# Replacements in an antibody Fv directed at a PRC-barrel protein

The target is a PRC-barrel domain-containing protein from Erysipelotrichaceae.

Target sequence: MRFSEFCTKDVVSVDNGEVLGMPCDLEFDEHYQICILYVMSRPSGMKRLFPWLFHGEERMVRIAQIVRVGKDVILVSTC

Starting Fv, numbered sequentially along each of its heavy (HC) and light (LC) chains: VH: EVQLVESGGGLVQPGGSLRLSCAASGFTISSYAMSWVRQAPGKGLEWVSVIWTSGSTKYADSVKGRFTISRHNSKNTLYLQMNSLRAEDTAVYYCARMFLKSKVWGQGTTVTVSS VL: DIVMTQSPSFLSASVGDRVTITCRASQGIDDFLAWYQQKPGKAPKLLIYAVDVLHSGVPSRFSGSGSGTEFTLTISSLQPEDFATYYCQQARLNGPFTFGQGTKLEIK

Modelled complex:
């Protein structure tokens, strides 16, 4: 699977149903293993019109927190 | 620690109304999808309603237009307003935190609809 | 709405048997599937969520599998305490939930 395909999926908490956003970046450890998925939330509504004032929020998700990768959704544990 | 306690069940005549309450402790209900589930005597589980963290609500077709799920965040309490009650609404009603990794069910409150 | 259909509705088996229960969704549910166990007079207990993830404290003889619209719960070696009714449940994000009709498992 290409990372661009991974980035089309919504990241969702299995604990509370929170949509964290979509994948935007990866972090590798010193052994070239993927260890962190960066997830960017989308600004909603009118906030998109003010990009200098409103930014998406970036969250770190450790790869170990991924419960399952579905077709449209990546399920993560947030507890 | 983490608990859900239902109340407000009872006997009511067809066409009547009843409001169920579910007091939560040990967690904040607005941070989770919260549901009502019912089980008629000798029957299977039937999901009734959910309120999502966004405030979006969904209902089973069998109760749509008659039941309203809501929450009061400062009281940490979930509600089910049941109107135009019918005999087929007779069941034990459970409050639950049940999206995927659900950990918490209440013990249920009994609603009986009969003349 | 998404209809969840379980098969079989009733099952009788002996201690030690391998038991499989099937659940079909009327449309794709993208891994939003859970399995519950319910014993008489008690609230349901979560066994498995996200198709195949065992809930904390659930014995390893329980397992889940499947994808798309077809899912299975397997008990690898049936124990006397496994007498119960089993439900699958879909819970797609921001949608309604739906339970299957249940499978009553009786131990011979």
């Amino acid at each position: 699977m290409r990372f661009s395909e991974f980035c089309t999926k919504d990241v969702v908490s299995v604990d509370n149903g929170e949509v964290l956003g979509m994948p935007c970046d990866l972090e590798f450890d010193e052994h070239y293993q993927i260890c962190i998925l960066y997830v960017m939330s989308r600004p909603s509504g009118m906030k998109r019109l003010f990009p200098w004032l409103f930014h998406g929020e970036e969250r770190m998700v450790r790869i170990a927190q991924i419960v399952r990768v579905g077709k449209d959704v990546i399920l993560v544990s947030t507890c | 620690e983490v608990q859900l306690v239902e109340s407000g069940g009872g006997l009511v005549q067809p066409g009547g109304s009843l409001r169920l309450s579910c007091a939560a402790s040990g967690f904040t209900i607005s941070s989770y999808a919260m549901s009502w589930v019912r089980q008629a005597p000798g029957k299977g589980l039937e999901w009734v309603s959910v309120i999502w963290t966004s405030g979006s609500t969904k209902y089973a077709d069998s109760v749509k237009g008659r039941f309203t799920i809501s929450r009061h965040n400062s009281k940490n309490t979930l509600y089910l307003q049941m109107n135009s009650l019918r005999a087929e609404d007779t069941a034990v009603y459970y409050c639950a935190r049940m999206f995927l990794k659900s950990k918490v069910w209440g013990q249920g409150t009994t609603v009986t609809v009969s003349s | 709405d998404i209809v969840m259909t379980q098969s079989p509705s009733f099952l009788s088996a002996s201690v030690g048997d391998r038991v499989t229960i099937t659940c079909r969704a009327s449309q794709g549910i993208d891994d939003f599937l859970a399995w519950y166990q319910q014993k008489p007079g008690k609230a349901p207990k979560l066994l498995i969520y996200a198709v195949d993830v065992l809930h904390s404290g659930v014995p390893s003889r329980f397992s889940g599998s499947g994808s798309g619209t077809e899912f299975t719960l397997t008990i690898s070696s049936l124990q006397p305490e496994d007498f119960a009714t089993y439900y699958c449940q879909q819970a797609r994000l921001n949608g309604p939930f739906t339970f299957g009709q249940g499978t009553k498992l009786e131990i011979k």

All structures and binding outcomes here are computational predictions, and none has been measured.

## HC K58Y + HC K101R

HC Lys58, in CDR-H2, has no stable target contact. HC Lys101, in CDR-H3, rests against target Val14, and their backbones share a hydrogen bond. With both replacements, predicted binding goes up, and the mutant becomes the baseline.

HC Arg101 keeps the Val14 contacts and adds a salt bridge to target Asp15 and a hydrogen bond to target Ser77, while HC Tyr58 makes no lasting contact. Arginine's broad guanidinium group, able to engage several partners, may explain the gain, although neither replacement is tested alone.

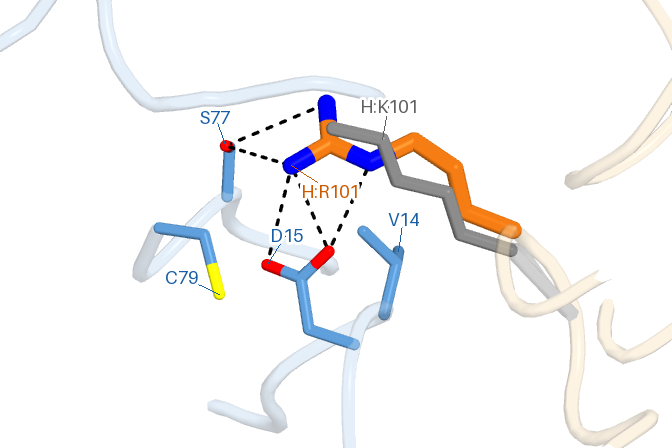
HC K101R beside target Val14, Asp15, Ser77 and Cys79, with the old side chain gray, the new one orange and target residues blue. Here and below, any dashes link polar atoms that lie close in one sampled model; the discussion ignores those that don't recur across predictions.

## HC F99A

HC Phe99, in CDR-H3, lies against target loop residues Val14, Asn16 and Gly17. The predicted verdict on this mutant is a severely impaired binder, and the baseline stands.

No reliable complex emerges. A methyl group probably cannot cover the loop as the phenyl ring does.

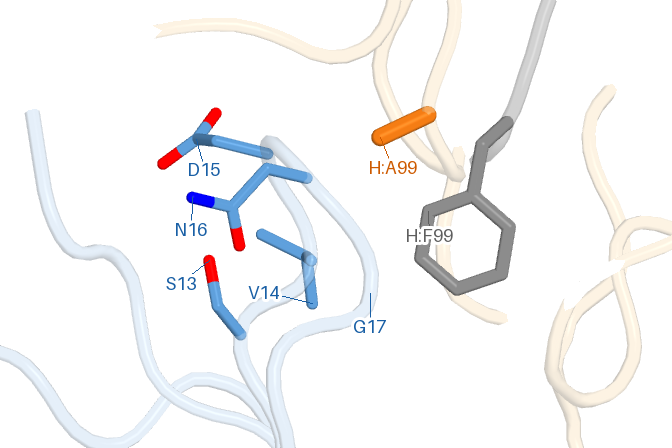
HC F99A with target Ser13 through Gly17.

## LC D52E

LC Asp52, in CDR-L2, forms a salt bridge with Arg68 on a target strand. If it becomes glutamate, the complex is expected to form about as readily, and the baseline keeps aspartate.

LC Glu52 makes the same bridge, suggesting that this charge pair tolerates an extra methylene group.

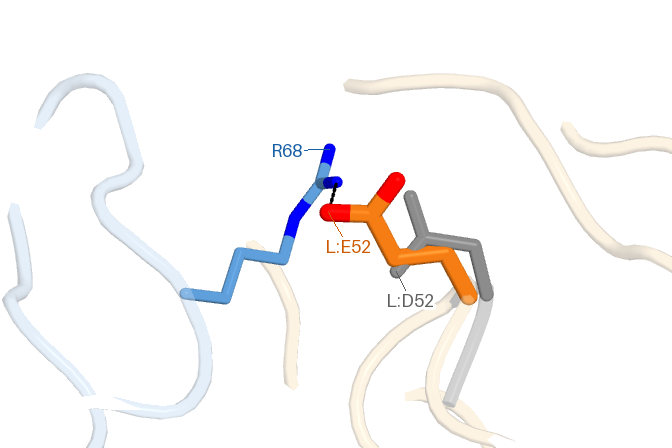
LC D52E with target Arg68.

## HC L100Q + HC R101H

In CDR-H3, HC Leu100 touches target Val14 and Leu75, and HC Arg101 engages target Val14, Asp15 and Ser77. Predicted binding falls steeply with this pair, and neither replacement is kept.

The mutant cannot be placed on the target with confidence. Glutamine brings a polar amide to a hydrophobic patch, and histidine is shorter than arginine and mostly uncharged. Either could be responsible.

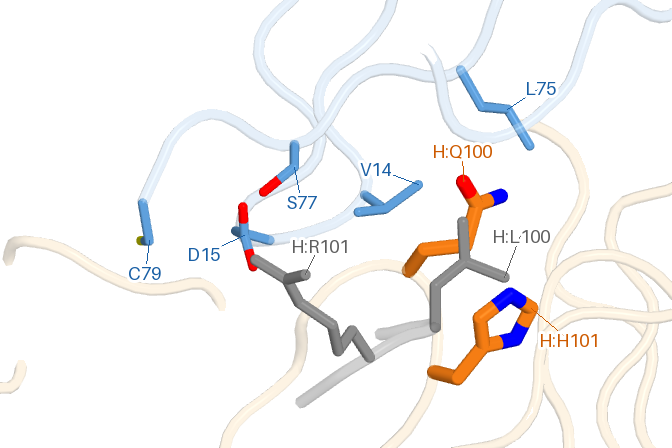
HC L100Q + HC R101H overlaid on the baseline pose, with target Val14, Asp15, Leu75, Ser77 and Cys79.

## HC L100V

Here only HC Leu100, which meets target Val14 and Leu75, is replaced. The mutant is modelled as a much poorer binder, so leucine stays.

Its binding geometry is uncertain. Valine is also hydrophobic, but it is shorter and branches nearer the backbone, so the patch seems to need leucine's reach and shape too.

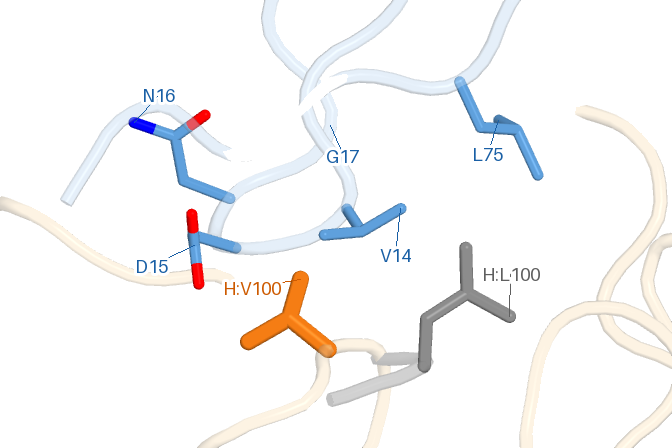
HC L100V overlaid on the baseline pose, with target Val14 through Gly17 and Leu75.

## HC R101F + LC D30E

HC Arg101 contacts target Val14, Asp15 and Ser77, while LC Asp30, in CDR-L1, sits near the like charge of target Asp72. With both replaced, the complex is predicted to form far less readily, and the baseline is unchanged.

No dependable structure results. Phenylalanine cannot supply arginine's polar side-chain bonds, and glutamate retains the potentially repulsive charge. The former seems the likelier cause, but the effects are not separated.

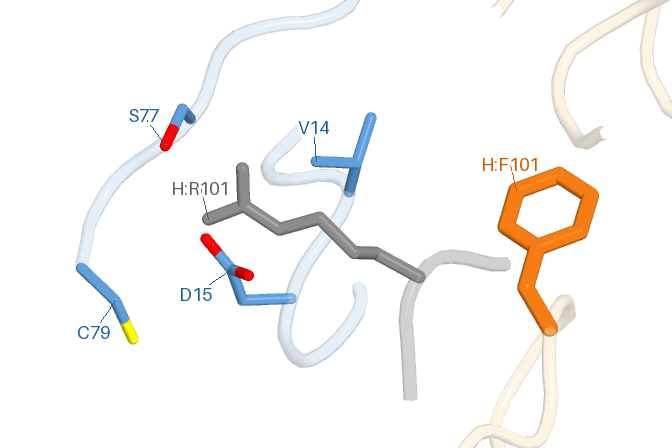
HC R101F overlaid on the baseline pose, with target Val14, Asp15, Ser77 and Cys79.

## HC K103S

HC Lys103 belongs to CDR-H3 but has no persistent contact with the target. With serine here, computed binding rises, and the replacement joins the baseline.

HC Ser103 has no regular partner on the target either, so the contacts do not explain the gain. An indirect effect on loop shape or charge is possible.

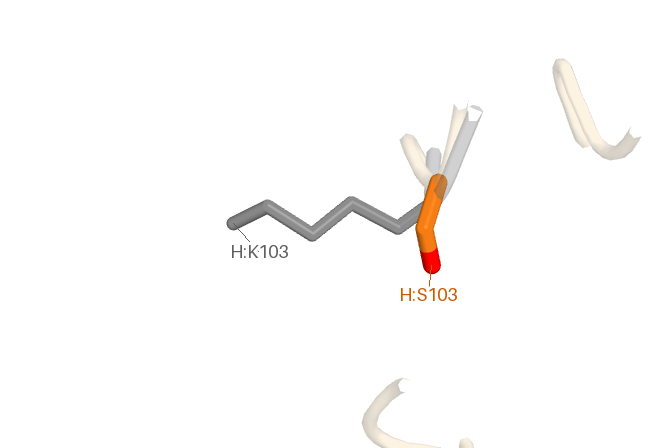
HC K103S, with no target residue near enough to be drawn.

## HC F99E + LC L93D

HC Phe99 covers target Val14, Asn16 and Gly17, and LC Leu93, in CDR-L3, touches target Val12 and Gly17. The prediction is a greatly weakened binder, and both replacements are dropped.

The modelling yields no trustworthy arrangement. Carboxylates are costly to bury against an uncharged surface, which may count against either replacement.

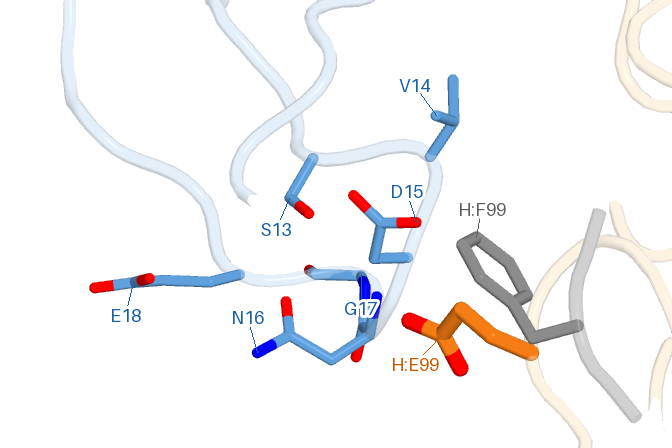
HC F99E overlaid on the baseline pose, with target Ser13 through Glu18.

## LC V53N

LC Val53, in CDR-L2, leans on Val67 in a target strand. If it becomes asparagine, the complex is expected to form more readily, and this mutant is the new baseline.

LC Asn53 still touches target Val67. Elsewhere, LC Asp30 gains contact with target Val73 and the LC Gly66 backbone hydrogen-bonds to target Arg68, while LC Tyr49 loses contact with target Val14. The benefit may come from a small shift in how the LC sits.

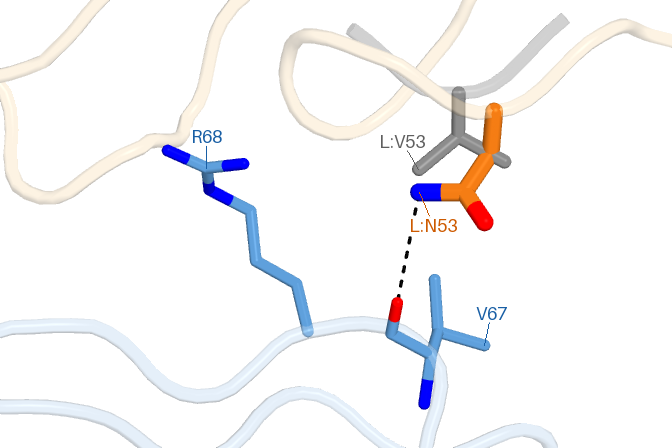
LC V53N with target Val67 and Arg68.

## LC H55D + LC R92S + LC G95T

LC His55 lies in CDR-L2, and LC Arg92 and Gly95 in CDR-L3. None touches the target consistently. Predicted binding goes up, and all three replacements are carried forward.

The new residues also lack stable target contacts, while HC Tyr32 loses contact with target Asp15 and LC Leu93 with target Gly17. These changes do not account for the improvement, and no single replacement can be credited.

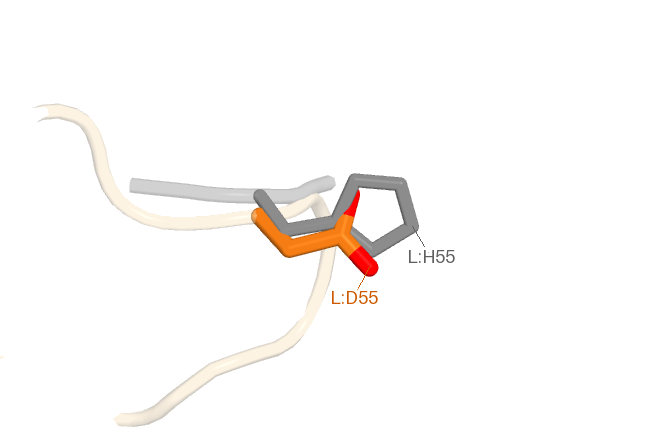
LC H55D, with no target residue close enough to appear.

## HC F99I

Isoleucine replaces the HC Phe99 ring that lies over target Val14, Asn16 and Gly17. The computed verdict is a badly impaired binder, and phenylalanine is retained.

HC Ile99 makes no sustained target contact. HC Trp52 now reaches target Gly17, but HC Leu100 parts from target Leu75, HC Arg101 loses its packing against target Val14, and HC Ser102 loses its hydrogen bond to the target Asp15 backbone. The flat ring thus appears to help seat its CDR-H3 neighbours in a way that a branched hydrophobic side chain cannot.

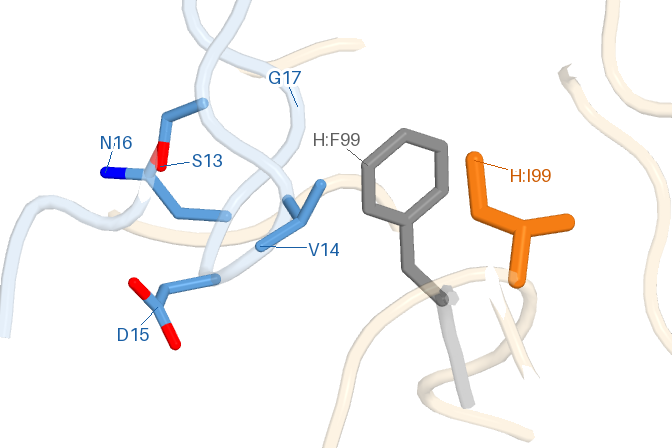
HC F99I with target Ser13 through Gly17.

## LC N53R

In the current baseline, LC Asn53 only grazes target Val67. With arginine here, the complex is predicted to form less readily, so asparagine stays.

LC Arg53 rests against target Val67 and hydrogen-bonds to its backbone, so the contacts alone do not explain the decline. A positive charge near target Arg68 may outweigh them.

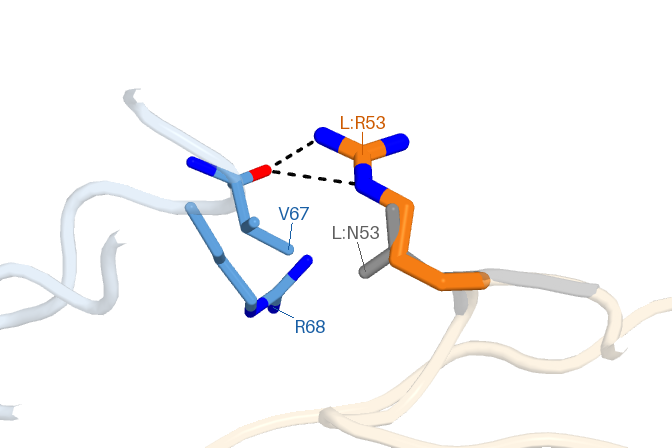
LC N53R with target Val67 and Arg68.

## LC V51L

LC Val51, in CDR-L2, sits against target Arg68. With leucine in its place, modelled binding drops sharply, and the baseline holds.

LC Leu51 still touches target Arg68, but the hydrogen bonds linking LC Gly66 to that arginine and HC Ser102 to the target Asp15 backbone disappear. The larger side chain plausibly nudges the target out of position, with effects reaching both chains.

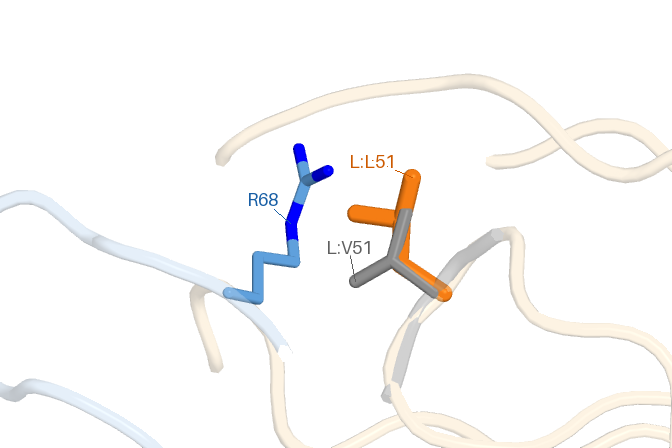
LC V51L with target Arg68.

## HC R101F + LC V51T + LC N53D

HC Arg101 engages target Val14, Asp15 and Ser77, LC Val51 contacts target Arg68, and LC Asn53 brushes target Val67. This mutant is predicted to be a far weaker binder and is set aside.

Its position on the target is unresolved. It shares HC R101F with an earlier mutant that fares similarly, which points to the missing arginine, although the polar LC Thr51 or charged LC Asp53 may contribute.

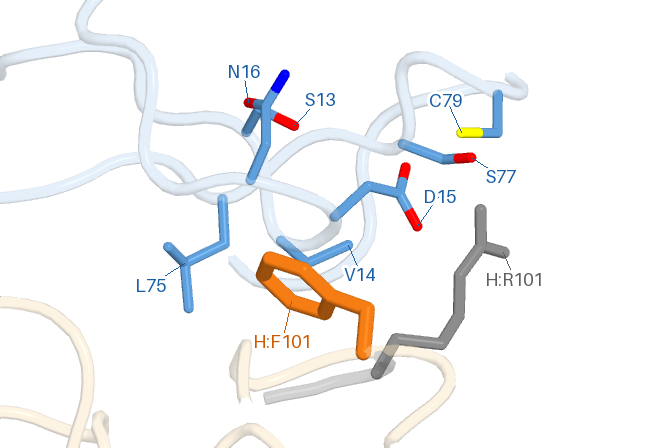
HC R101F overlaid on the baseline pose, with target Ser13 through Asn16, Leu75, Ser77 and Cys79.

## HC R101N + LC Y49F

This mutant alters HC Arg101, the partner of target Val14, Asp15 and Ser77, and framework residue LC Tyr49, which lightly touches target Val67. The complex is expected to form much less readily, and neither replacement is adopted.

HC Asn101 preserves the packing and backbone bond with target Val14, but trades the salt bridge to target Asp15 for a hydrogen bond and loses target Ser77. LC Phe49 still skims target Val67, and LC Leu93 regains target Gly17. Lost charge and reach at HC position 101 are the likelier cause, though a role for the missing tyrosine hydroxyl is not excluded.

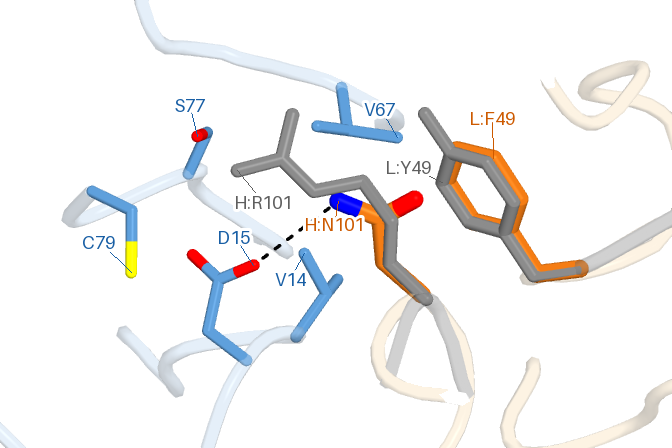
HC R101N + LC Y49F with target Val14, Asp15, Val67, Ser77 and Cys79.

## HC F99R + HC L100S + HC S102K

HC Phe99 and Leu100 together cover target Val14, Asn16, Gly17 and Leu75, while HC Ser102 hydrogen-bonds to the target Asp15 backbone. The predicted result is a heavily impaired binder, leaving the baseline as it is.

No convincing complex is obtained. The mutant probably gives up much of the hydrophobic contact of CDR-H3, and lysine may not fit where serine does, but the individual effects are unknown.

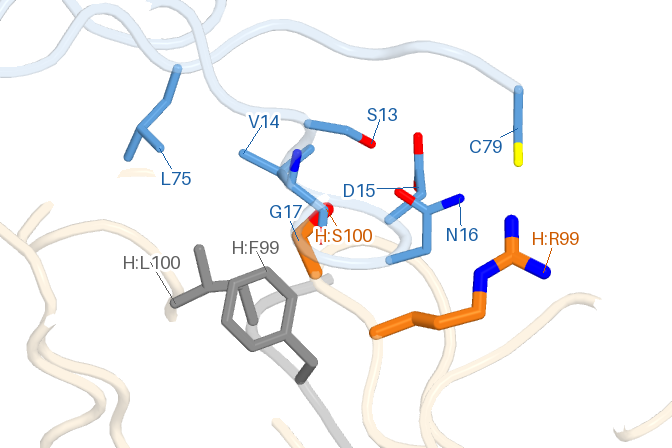
HC F99R + HC L100S overlaid on the baseline pose, with target Ser13 through Gly17, Leu75 and Cys79.

## HC R101Y

HC Arg101, in contact with target Val14, Asp15 and Ser77, is replaced on its own. With tyrosine there, the complex is predicted to form far less readily, and arginine remains.

The binding mode cannot be assigned reliably. Bulk and a hydroxyl group apparently do not substitute for a long, flexible, positive side chain, in line with the mutants carrying histidine, phenylalanine or asparagine here.

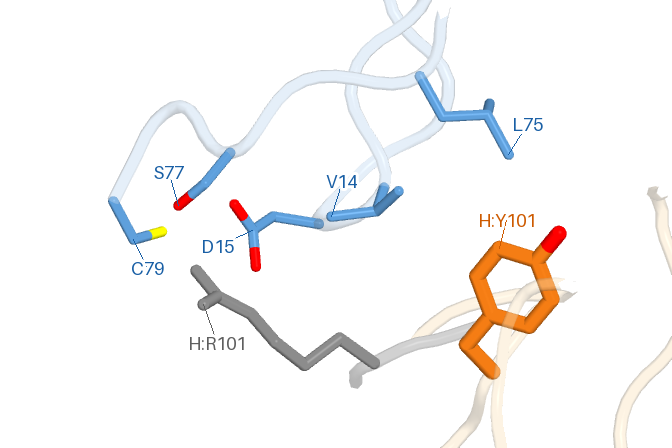
HC R101Y overlaid on the baseline pose, with target Val14, Asp15, Leu75, Ser77 and Cys79.

## The resulting design and what the predictions favor

The best design combines HC K58Y + K101R + K103S with LC V53N + H55D + R92S + G95T. It is predicted to bind far better than the starting Fv, and its interface is modelled with confidence.

Final sequence: VH: EVQLVESGGGLVQPGGSLRLSCAASGFTISSYAMSWVRQAPGKGLEWVSVIWTSGSTYYADSVKGRFTISRHNSKNTLYLQMNSLRAEDTAVYYCARMFLRSSVWGQGTTVTVSS VL: DIVMTQSPSFLSASVGDRVTITCRASQGIDDFLAWYQQKPGKAPKLLIYAVDNLDSGVPSRFSGSGSGTEFTLTISSLQPEDFATYYCQQASLNTPFTFGQGTKLEIK

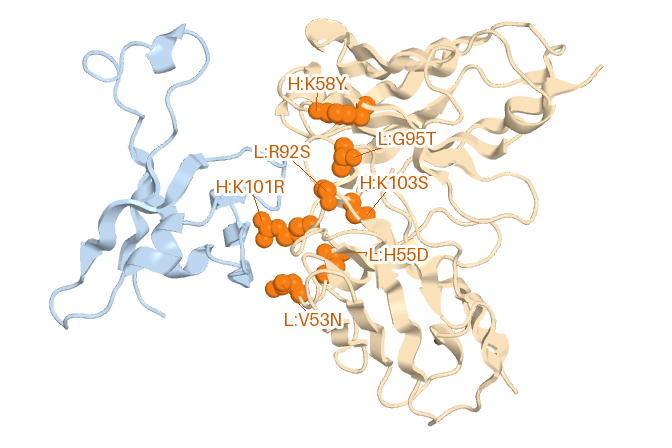
The whole final complex, with the target pale blue, the binder pale orange and side chains that differ from the start as orange spheres.

At the target loop from Val14 to Gly17, the predictions favor a CDR-H3 with a flat aromatic ring at HC 99, a leucine at HC 100 that also reaches target Leu75, and an arginine at HC 101 that bonds to target Asp15 and Ser77. Hydrogen bonds from HC Ser31 and Ser102 support this arrangement.

At target Arg68, they favor a compact valine at LC 51 alongside acidic partners: LC Asp31, and either aspartate or glutamate at LC 52. Neutral asparagine is preferred to valine or arginine at LC 53. Hydrophobic contacts complete the interface, with LC Phe32 against target Val12, Val73 and Leu75, and LC Leu93 against target Val12.

The predictions argue against removing the ring at HC 99, shortening HC 100, or placing a neutral or aromatic residue at HC 101. They also disfavor extra bulk at LC 51 and arginine at LC 53. Gains also arise from positions with no stable target contact, so the predictions favor preserving the central contacts while varying the residues around them.